# Fitting a minibinder to an antibiotic biosynthesis monooxygenase

The binder covers a patch of helix, strand and loop on an antibiotic biosynthesis monooxygenase from Chitinophaga, where aromatic and aliphatic side chains lie among charged ones. All structures here are models, and each verdict on binding is a prediction drawn from the modelled interface, with nothing measured.

Target sequence: MNVEKFVIAKLYIRPEATTEFRSALDTLAALTRKEPGCIAYTWYPEPGEAGAFTLIEHYRDQAGLKYHFAQPYLVDFVKKMEGWKTKDLKVYFLSASPDALQEDK

Starting binder: SVNIDIDWSNFSDEFIAIIMLLRLKMLVAFKKGPKAAKKGKKKFKKKIKEFEKNGMLDEAKVLKEILKYLRKAKTVKDVEEIFEQALKNT

Computed backbone of the complex, before any changes:
């Protein structure tokens, strides 16, 4: 059974670093979208909270998620984040199976 | 040498993903240098305590096994090998 995976990441960036951050995130997103297991990779600035961003990631299965987390370009991005962040990122992992049995309960 | 052998059949995919995230954070910490690596290991131990507090004792045991090797790790390559062995059957 193919269990799809979602990631919600909340990122907190010094306002003066957001131009560099957005550029790096666009590059990361472009690379991630080329991954065979990536269905979608989208980010938004949080309205009304300067320097706060939400990233929503969607992978075909656990193997696709594992592949993404192993990439050197992700390690490089997170290392750059160390210089831009105001606090640690928050990451949430969720499983969904849109093509599997739907539970109405 | 690193000899971590985990039976993943009793663990959620979400826990496995948390280990993937912890690997990423530890690699970044070791790439920054010894002070950051020490902080990274403290944060890893704090995550173990969170699992214990929430009654997730089997998960905490897995993380303790990984931490045993992380305490001896000197290089980024050591960290890569530790997590490669931990995640090999996922």
């Amino acid at each position: 059974m193919n269990v799809e995976k979602f990631v919600i990441a909340k990122l907190y960036i010094r306002p003066e670093a957001t131009t560099e951050f957005r550029s790096a995130l666009d590059t990361l997103a472009a690379l991630t979208r080329k991954e065979p297991g990536c269905i979608a990779y989208t980010w938004y600035p949080e309205p009304g909270e300067a320097g706060a961003f939400t990233l929503i990631e969607h992978y075909r299965d656990q193997a696709g998620l594992k592949y993404h987390f192993a990439q050197p370009y992700l390690v490089d991005f997170v290392k750059k984040m160390e210089g831009w962040k105001t606090k640690d990122l928050k990451v949430y992992f969720l499983s969904a199976s849109p093509d599997a049995l739907q539970e109405d309960k | 040498s690193v000899n971590i052998d985990i039976d993943w059949s009793n663990f959620s995919d979400e826990f496995i993903a948390i280990i993937m995230l912890l690997r990423l954070k530890m690699l970044v910490a070791f790439k920054k240098g010894p002070k950051a690596a020490k902080k990274g290991k403290k944060k890893f131990k704090k995550k173990i305590k969170e699992f214990e507090k929430n009654g997730m004792l089997d998960e905490a045991k897995v993380l303790k096994e990984i931490l045993k090797y992380l305490r001896k790790a000197k290089t980024v390559k050591d960290v890569e090998e530790i997590f490669e062995q931990a995640l090999k059957n996922t």

The binder's first helix makes most of the contacts, running from the target's K5 and Q62, past F93 and F69, to V78, K79 and E82. Each round edits the reference, meaning the best design so far.

## 1. What does I16V do at the edge of the interface?

With I16V, the modelled interface improves. In the binder's first helix, isoleucine and valine alike only graze the target's Q62, so the contacts leave the gain unexplained. V16 joins the reference.

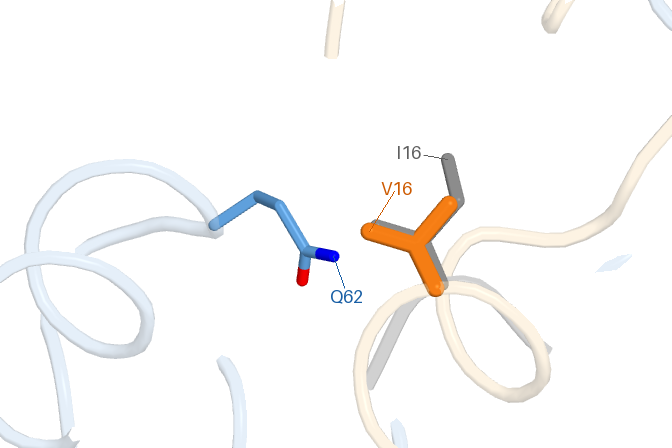
I16V beside the target's Q62, with the old side chain gray, the new one orange and target residues blue. Dashes in these pictures mark polar contacts in a single prediction; the text counts only contacts that most of the models share.

## 2. How does the hydrophobic patch respond to L24F?

L24F comes out far behind in the prediction. The binder's L24 nestles among the target's F69, L74, V75 and V78, whereas the variant cannot be placed reliably. A rigid ring is probably too bulky for a space that leucine fits.

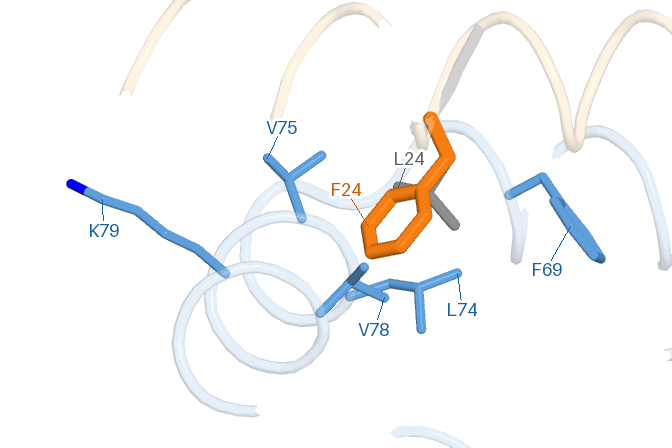
L24F laid onto the earlier design's pose, with the target's F69, L74, V75, V78 and K79.

## 3. What follows from lengthening an acid with D13E?

The calculation disfavors D13E. Glutamate keeps the aspartate's packing against the target's K5 and Q62, its salt bridge to K5 and its backbone hydrogen bond to Q62. The binder's E14 even gains a salt bridge to K5, so the contacts do not explain the setback.

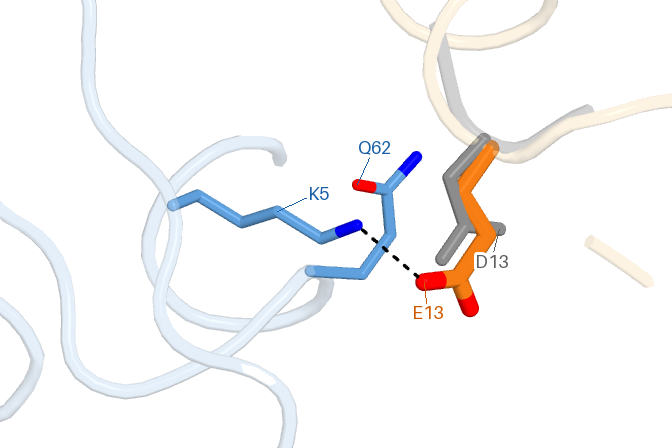
D13E with the target's K5 and Q62.

## 4. Does L27M matter where contact is light?

The modelled interface deteriorates sharply with L27M. The binder's L27 only brushes the target's V75, yet methionine leaves the complex without a dependable pose. Branched leucine may help hold the first helix in shape, though so light a contact offers little evidence.

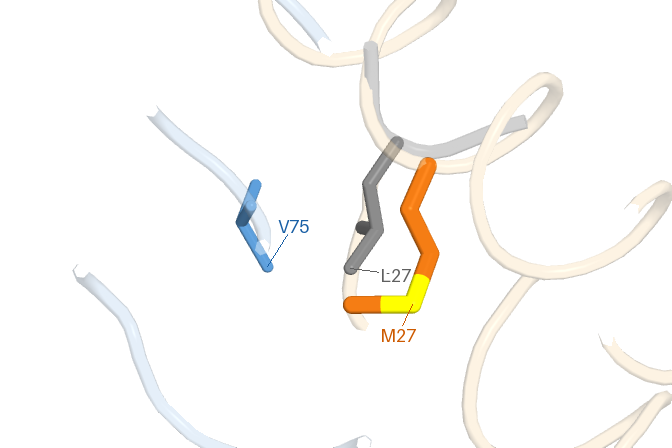
L27M with the target's V75.

## 5. What happens when V28T introduces a hydroxyl?

V28T is strongly disfavored by the calculation. The binder's V28 rests against the target's V78 and K79, and no trustworthy placement emerges with threonine. Since the two side chains are nearly the same shape, the likely cost is a polar group against a nonpolar surface.

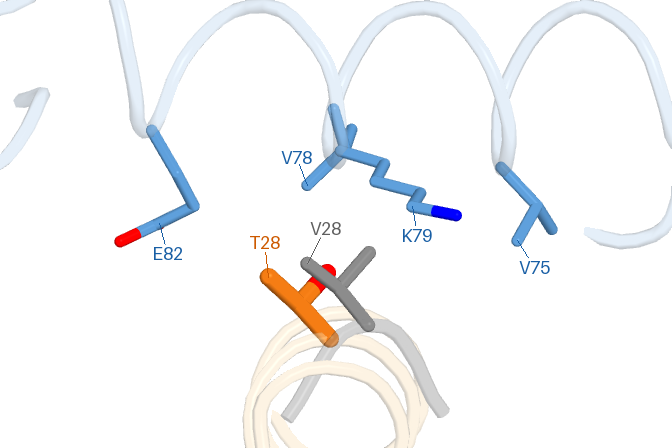
V28T with the target's V75, V78, K79 and E82.

## 6. How does an amide fare in V28N?

V28N falls far behind in the prediction, also with an uncertain pose. An amide needs hydrogen-bond partners, which the target's V78 side chain and the carbon stem of K79 cannot supply. That plausibly makes it a poor substitute for valine.

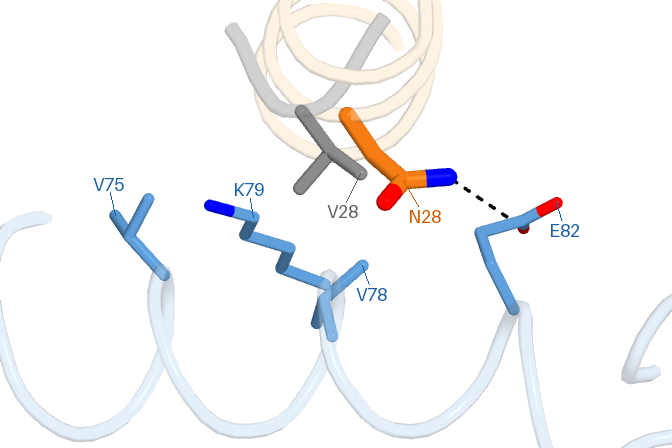
V28N with the target's V75, V78, K79 and E82.

## 7. What does A17N+I18R change near the target's strand?

A17N+I18R comes out ahead in the prediction. The binder's N17 keeps alanine's contact with the target's F93 and adds a hydrogen bond to Q62, while R18 meets F93 more lightly than isoleucine does. Elsewhere, the binder's T90 gains a backbone hydrogen bond to the target's K66, and D13 loses its own to Q62.

Asparagine may suit this boundary between aromatic and polar surface, but neither edit is tested alone. Both enter the reference.

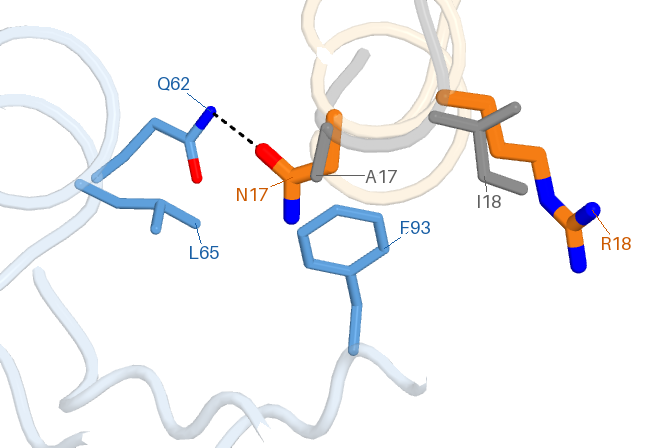
A17N+I18R with the target's Q62, L65 and F93.

## 8. What comes of exchanging a charge for leucine in K32L?

The calculation favors K32L. At the far end of the first helix, lysine lies against the target's K79 and E82 and forms a salt bridge with E82. Leucine gives up the bridge but keeps the packing. The binder's R18 also settles against the target's F93 and hydrogen-bonds to the backbone of V91.

An exposed salt bridge may be worth little here, particularly when it puts a positive charge beside K79. L32 is carried forward.

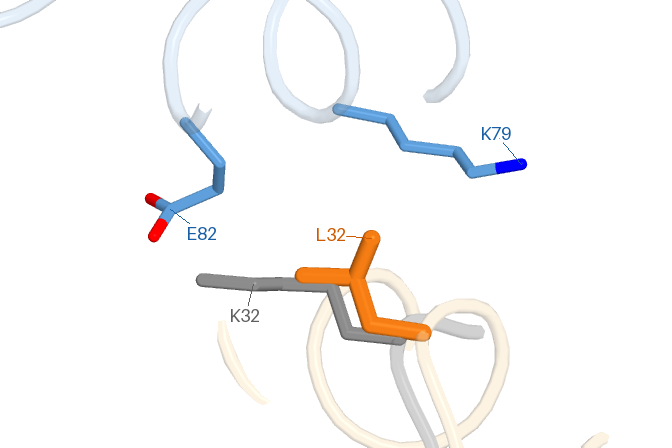
K32L with the target's K79 and E82.

## 9. What is the effect of a neutral side chain in D13Q?

D13Q is heavily disfavored by the calculation, and the binder's position becomes uncertain. Glutamine cannot reproduce D13's salt bridge to the target's K5. Together with the milder setback from glutamate, this suggests that both charge and short reach matter.

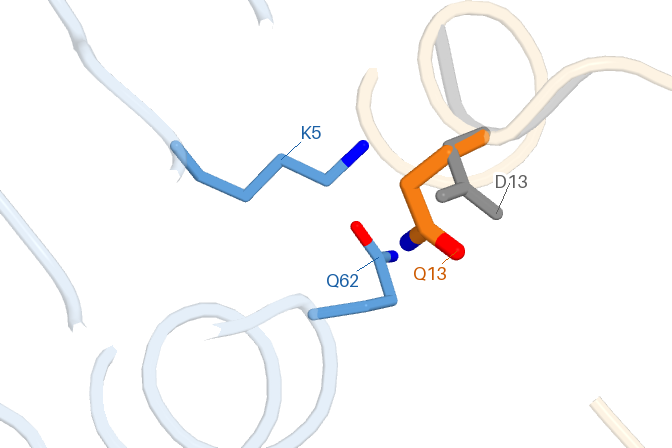
D13Q laid onto the earlier design's pose, with the target's K5 and Q62.

## 10. What does a longer reach do in V28Y?

With V28Y, the modelled interface deteriorates greatly. Tyrosine retains valine's contact with the target's V78 and K79, extends to E82, and hydrogen-bonds to E82 and K85. The binder's K31 also gains a salt bridge to the target's D76. These additions do not account for the result; perhaps the ring crowds a site suited to something compact.

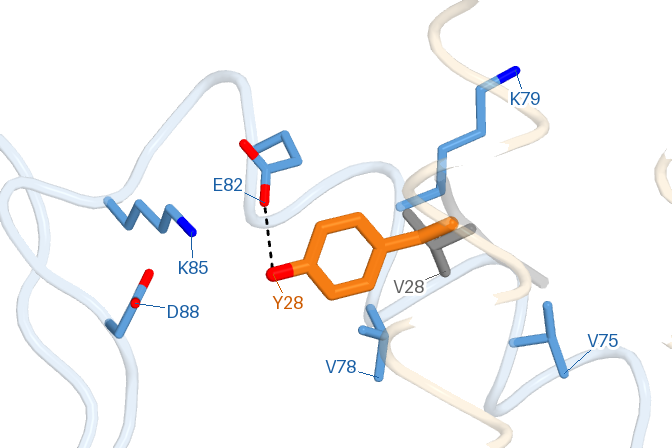
V28Y with the target's V75, V78, K79, E82, K85 and D88.

## 11. How do two valines behave in E14V+L21V?

E14V+L21V lands far behind in the prediction. The binder's L21 spans the target's F69, V91 and F93, but valine reaches only F93. Position 14 loses its faint contact with F93, and R18 lets go of V91 and F93. Shortening the central leucine is a plausible cause, although the pair cannot be separated.

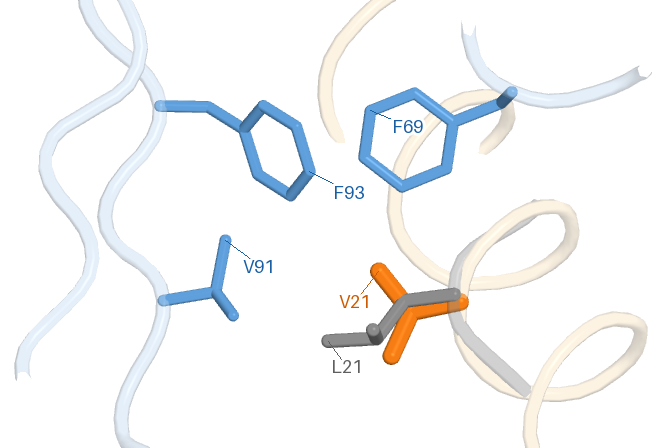
L21V with the target's F69, V91 and F93.

## 12. Where does V28A+L87Q leave the design?

The calculation disfavors V28A+L87Q. Alanine still meets the target's V78 and K79, and position 87, in the binder's fourth helix, skims the target's K66 as before. The binder's D13 loses its packing against the target's K5. Alanine may fill valine's space too sparsely, but L87Q could contribute too.

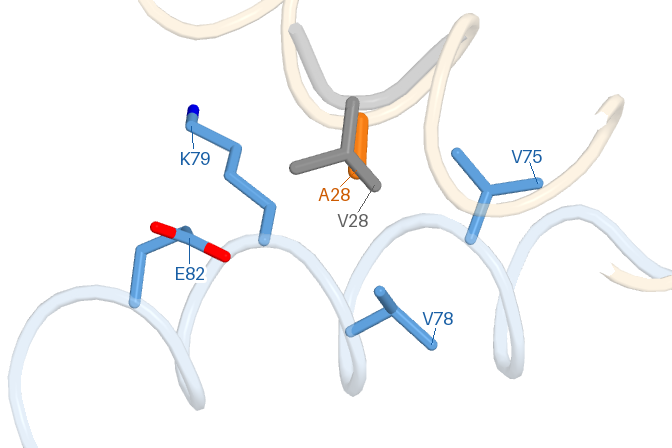
V28A with the target's V75, V78, K79 and E82.

## 13. What does K43G+M56Q do beyond the first helix?

The modelled interface deteriorates with K43G+M56Q. In the binder's second helix, K43 forms a salt bridge with the target's D88 while lying near the like-charged K85. Glycine removes both interactions, and R18 also loses its hold on the target's V91 and F93. Loop position 56 has no lasting target contact either way.

The lost bridge or glycine's tendency to loosen helices could be responsible, though M56Q is not ruled out.

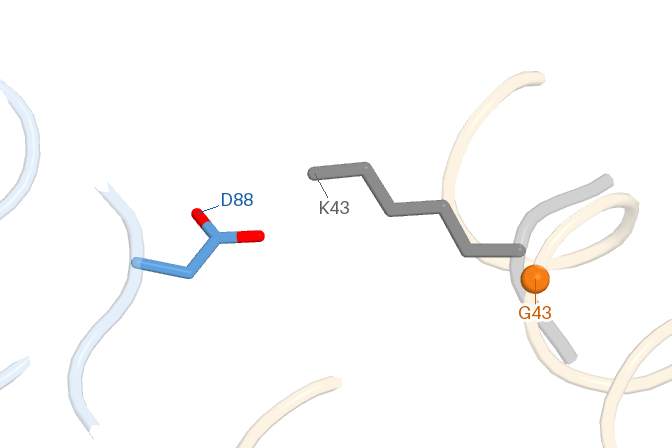
K43G with the target's D88.

## 14. How does a polar group sit at the edge in V16N?

V16N trails far behind in the prediction. Asparagine turns valine's glancing contact with the target's Q62 into a hydrogen bond, but the binder shifts and its R18 parts from the target's V91 and F93. The new bond seems to come at the expense of the wider fit.

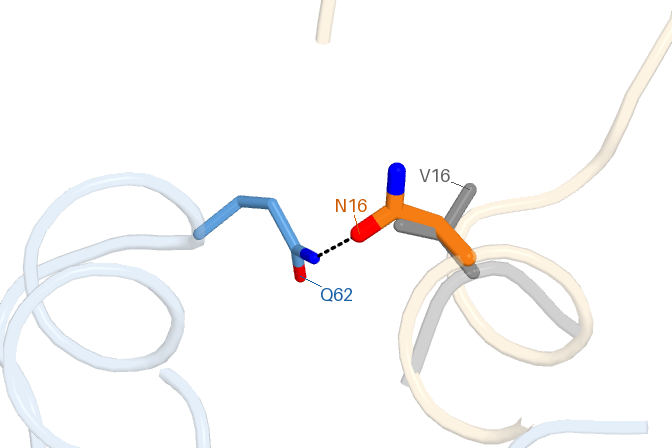
V16N with the target's Q62.

## 15. What about a ring at that position, with V16H?

The calculation strongly disfavors V16H and finds no reliable pose. Histidine is larger and more polar than the valine beside the target's Q62. Taken with isoleucine and asparagine, it suggests that binder position 16 suits a small nonpolar residue.

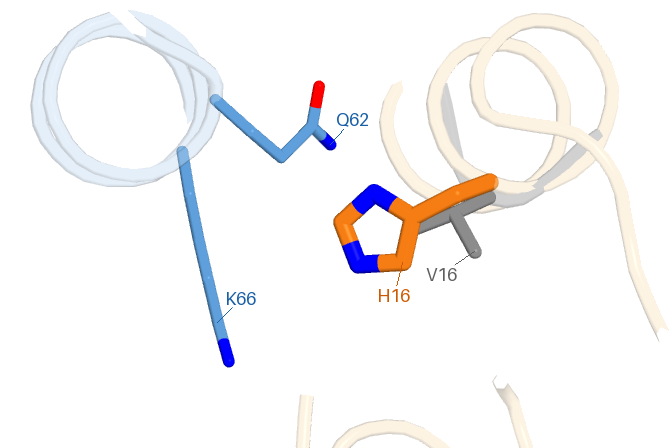
V16H laid onto the earlier design's pose, with the target's Q62 and K66.

## 16. What happens when N17G+M20W redistributes bulk?

N17G+M20W comes out behind in the prediction. Tryptophan adds the target's Q62 and L65 to methionine's contacts with K66 and F69, while glycine loses N17's hydrogen bond to Q62 and most of its contact with F93.

The binder's D13 and E14 gain contacts, but farther along, R23, L27 and K31 lose theirs with the target's F69, V75 and K79, respectively. One end of the helix may engage at the other's expense, with neither edit singled out.

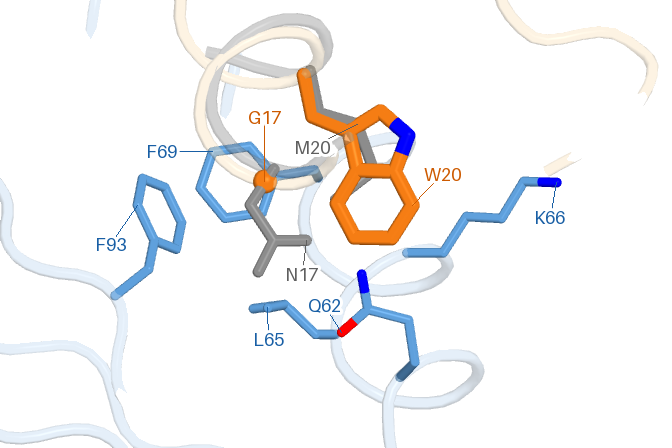
N17G+M20W with the target's Q62, L65, K66, F69 and F93.

## Which design leads overall?

The reference from round 8, carrying I16V+A17N+I18R+K32L, is the best. It comes out far ahead of the start in the prediction, with a confidently modelled interface.

Final binder: SVNIDIDWSNFSDEFVNRIMLLRLKMLVAFKLGPKAAKKGKKKFKKKIKEFEKNGMLDEAKVLKEILKYLRKAKTVKDVEEIFEQALKNT

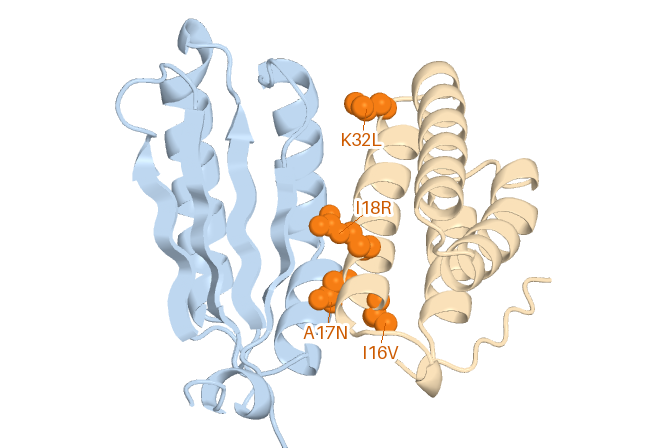
The whole final complex, with the target pale blue, the binder pale orange and side chains that differ from the start as orange spheres.

## What does this target want from a binder?

The predictions favor a helix with closely fitted aliphatic side chains: L21 across the target's F69, V91 and F93, L24 among F69, L74, V75 and V78, and V28 against V78 and K79. The binder's L27 and L32 extend this face, and M20 covers the target's K66 and F69.

Around that core, they favor a short acid at binder position 13 for the target's K5 and a small nonpolar residue at 16. N17 and R18 are favored as a pair, bonding to the target's Q62 and V91 backbone. The binder's K43, opposite the target's D88, appears worth keeping, on less direct evidence.

They disfavor rings at binder positions 16, 24 and 28, polar groups at 16 and 28, methionine at 27, a longer or neutral residue at 13, and probably a shorter one at 21. Added hydrogen bonds do not by themselves improve predicted binding when the side chain fits poorly.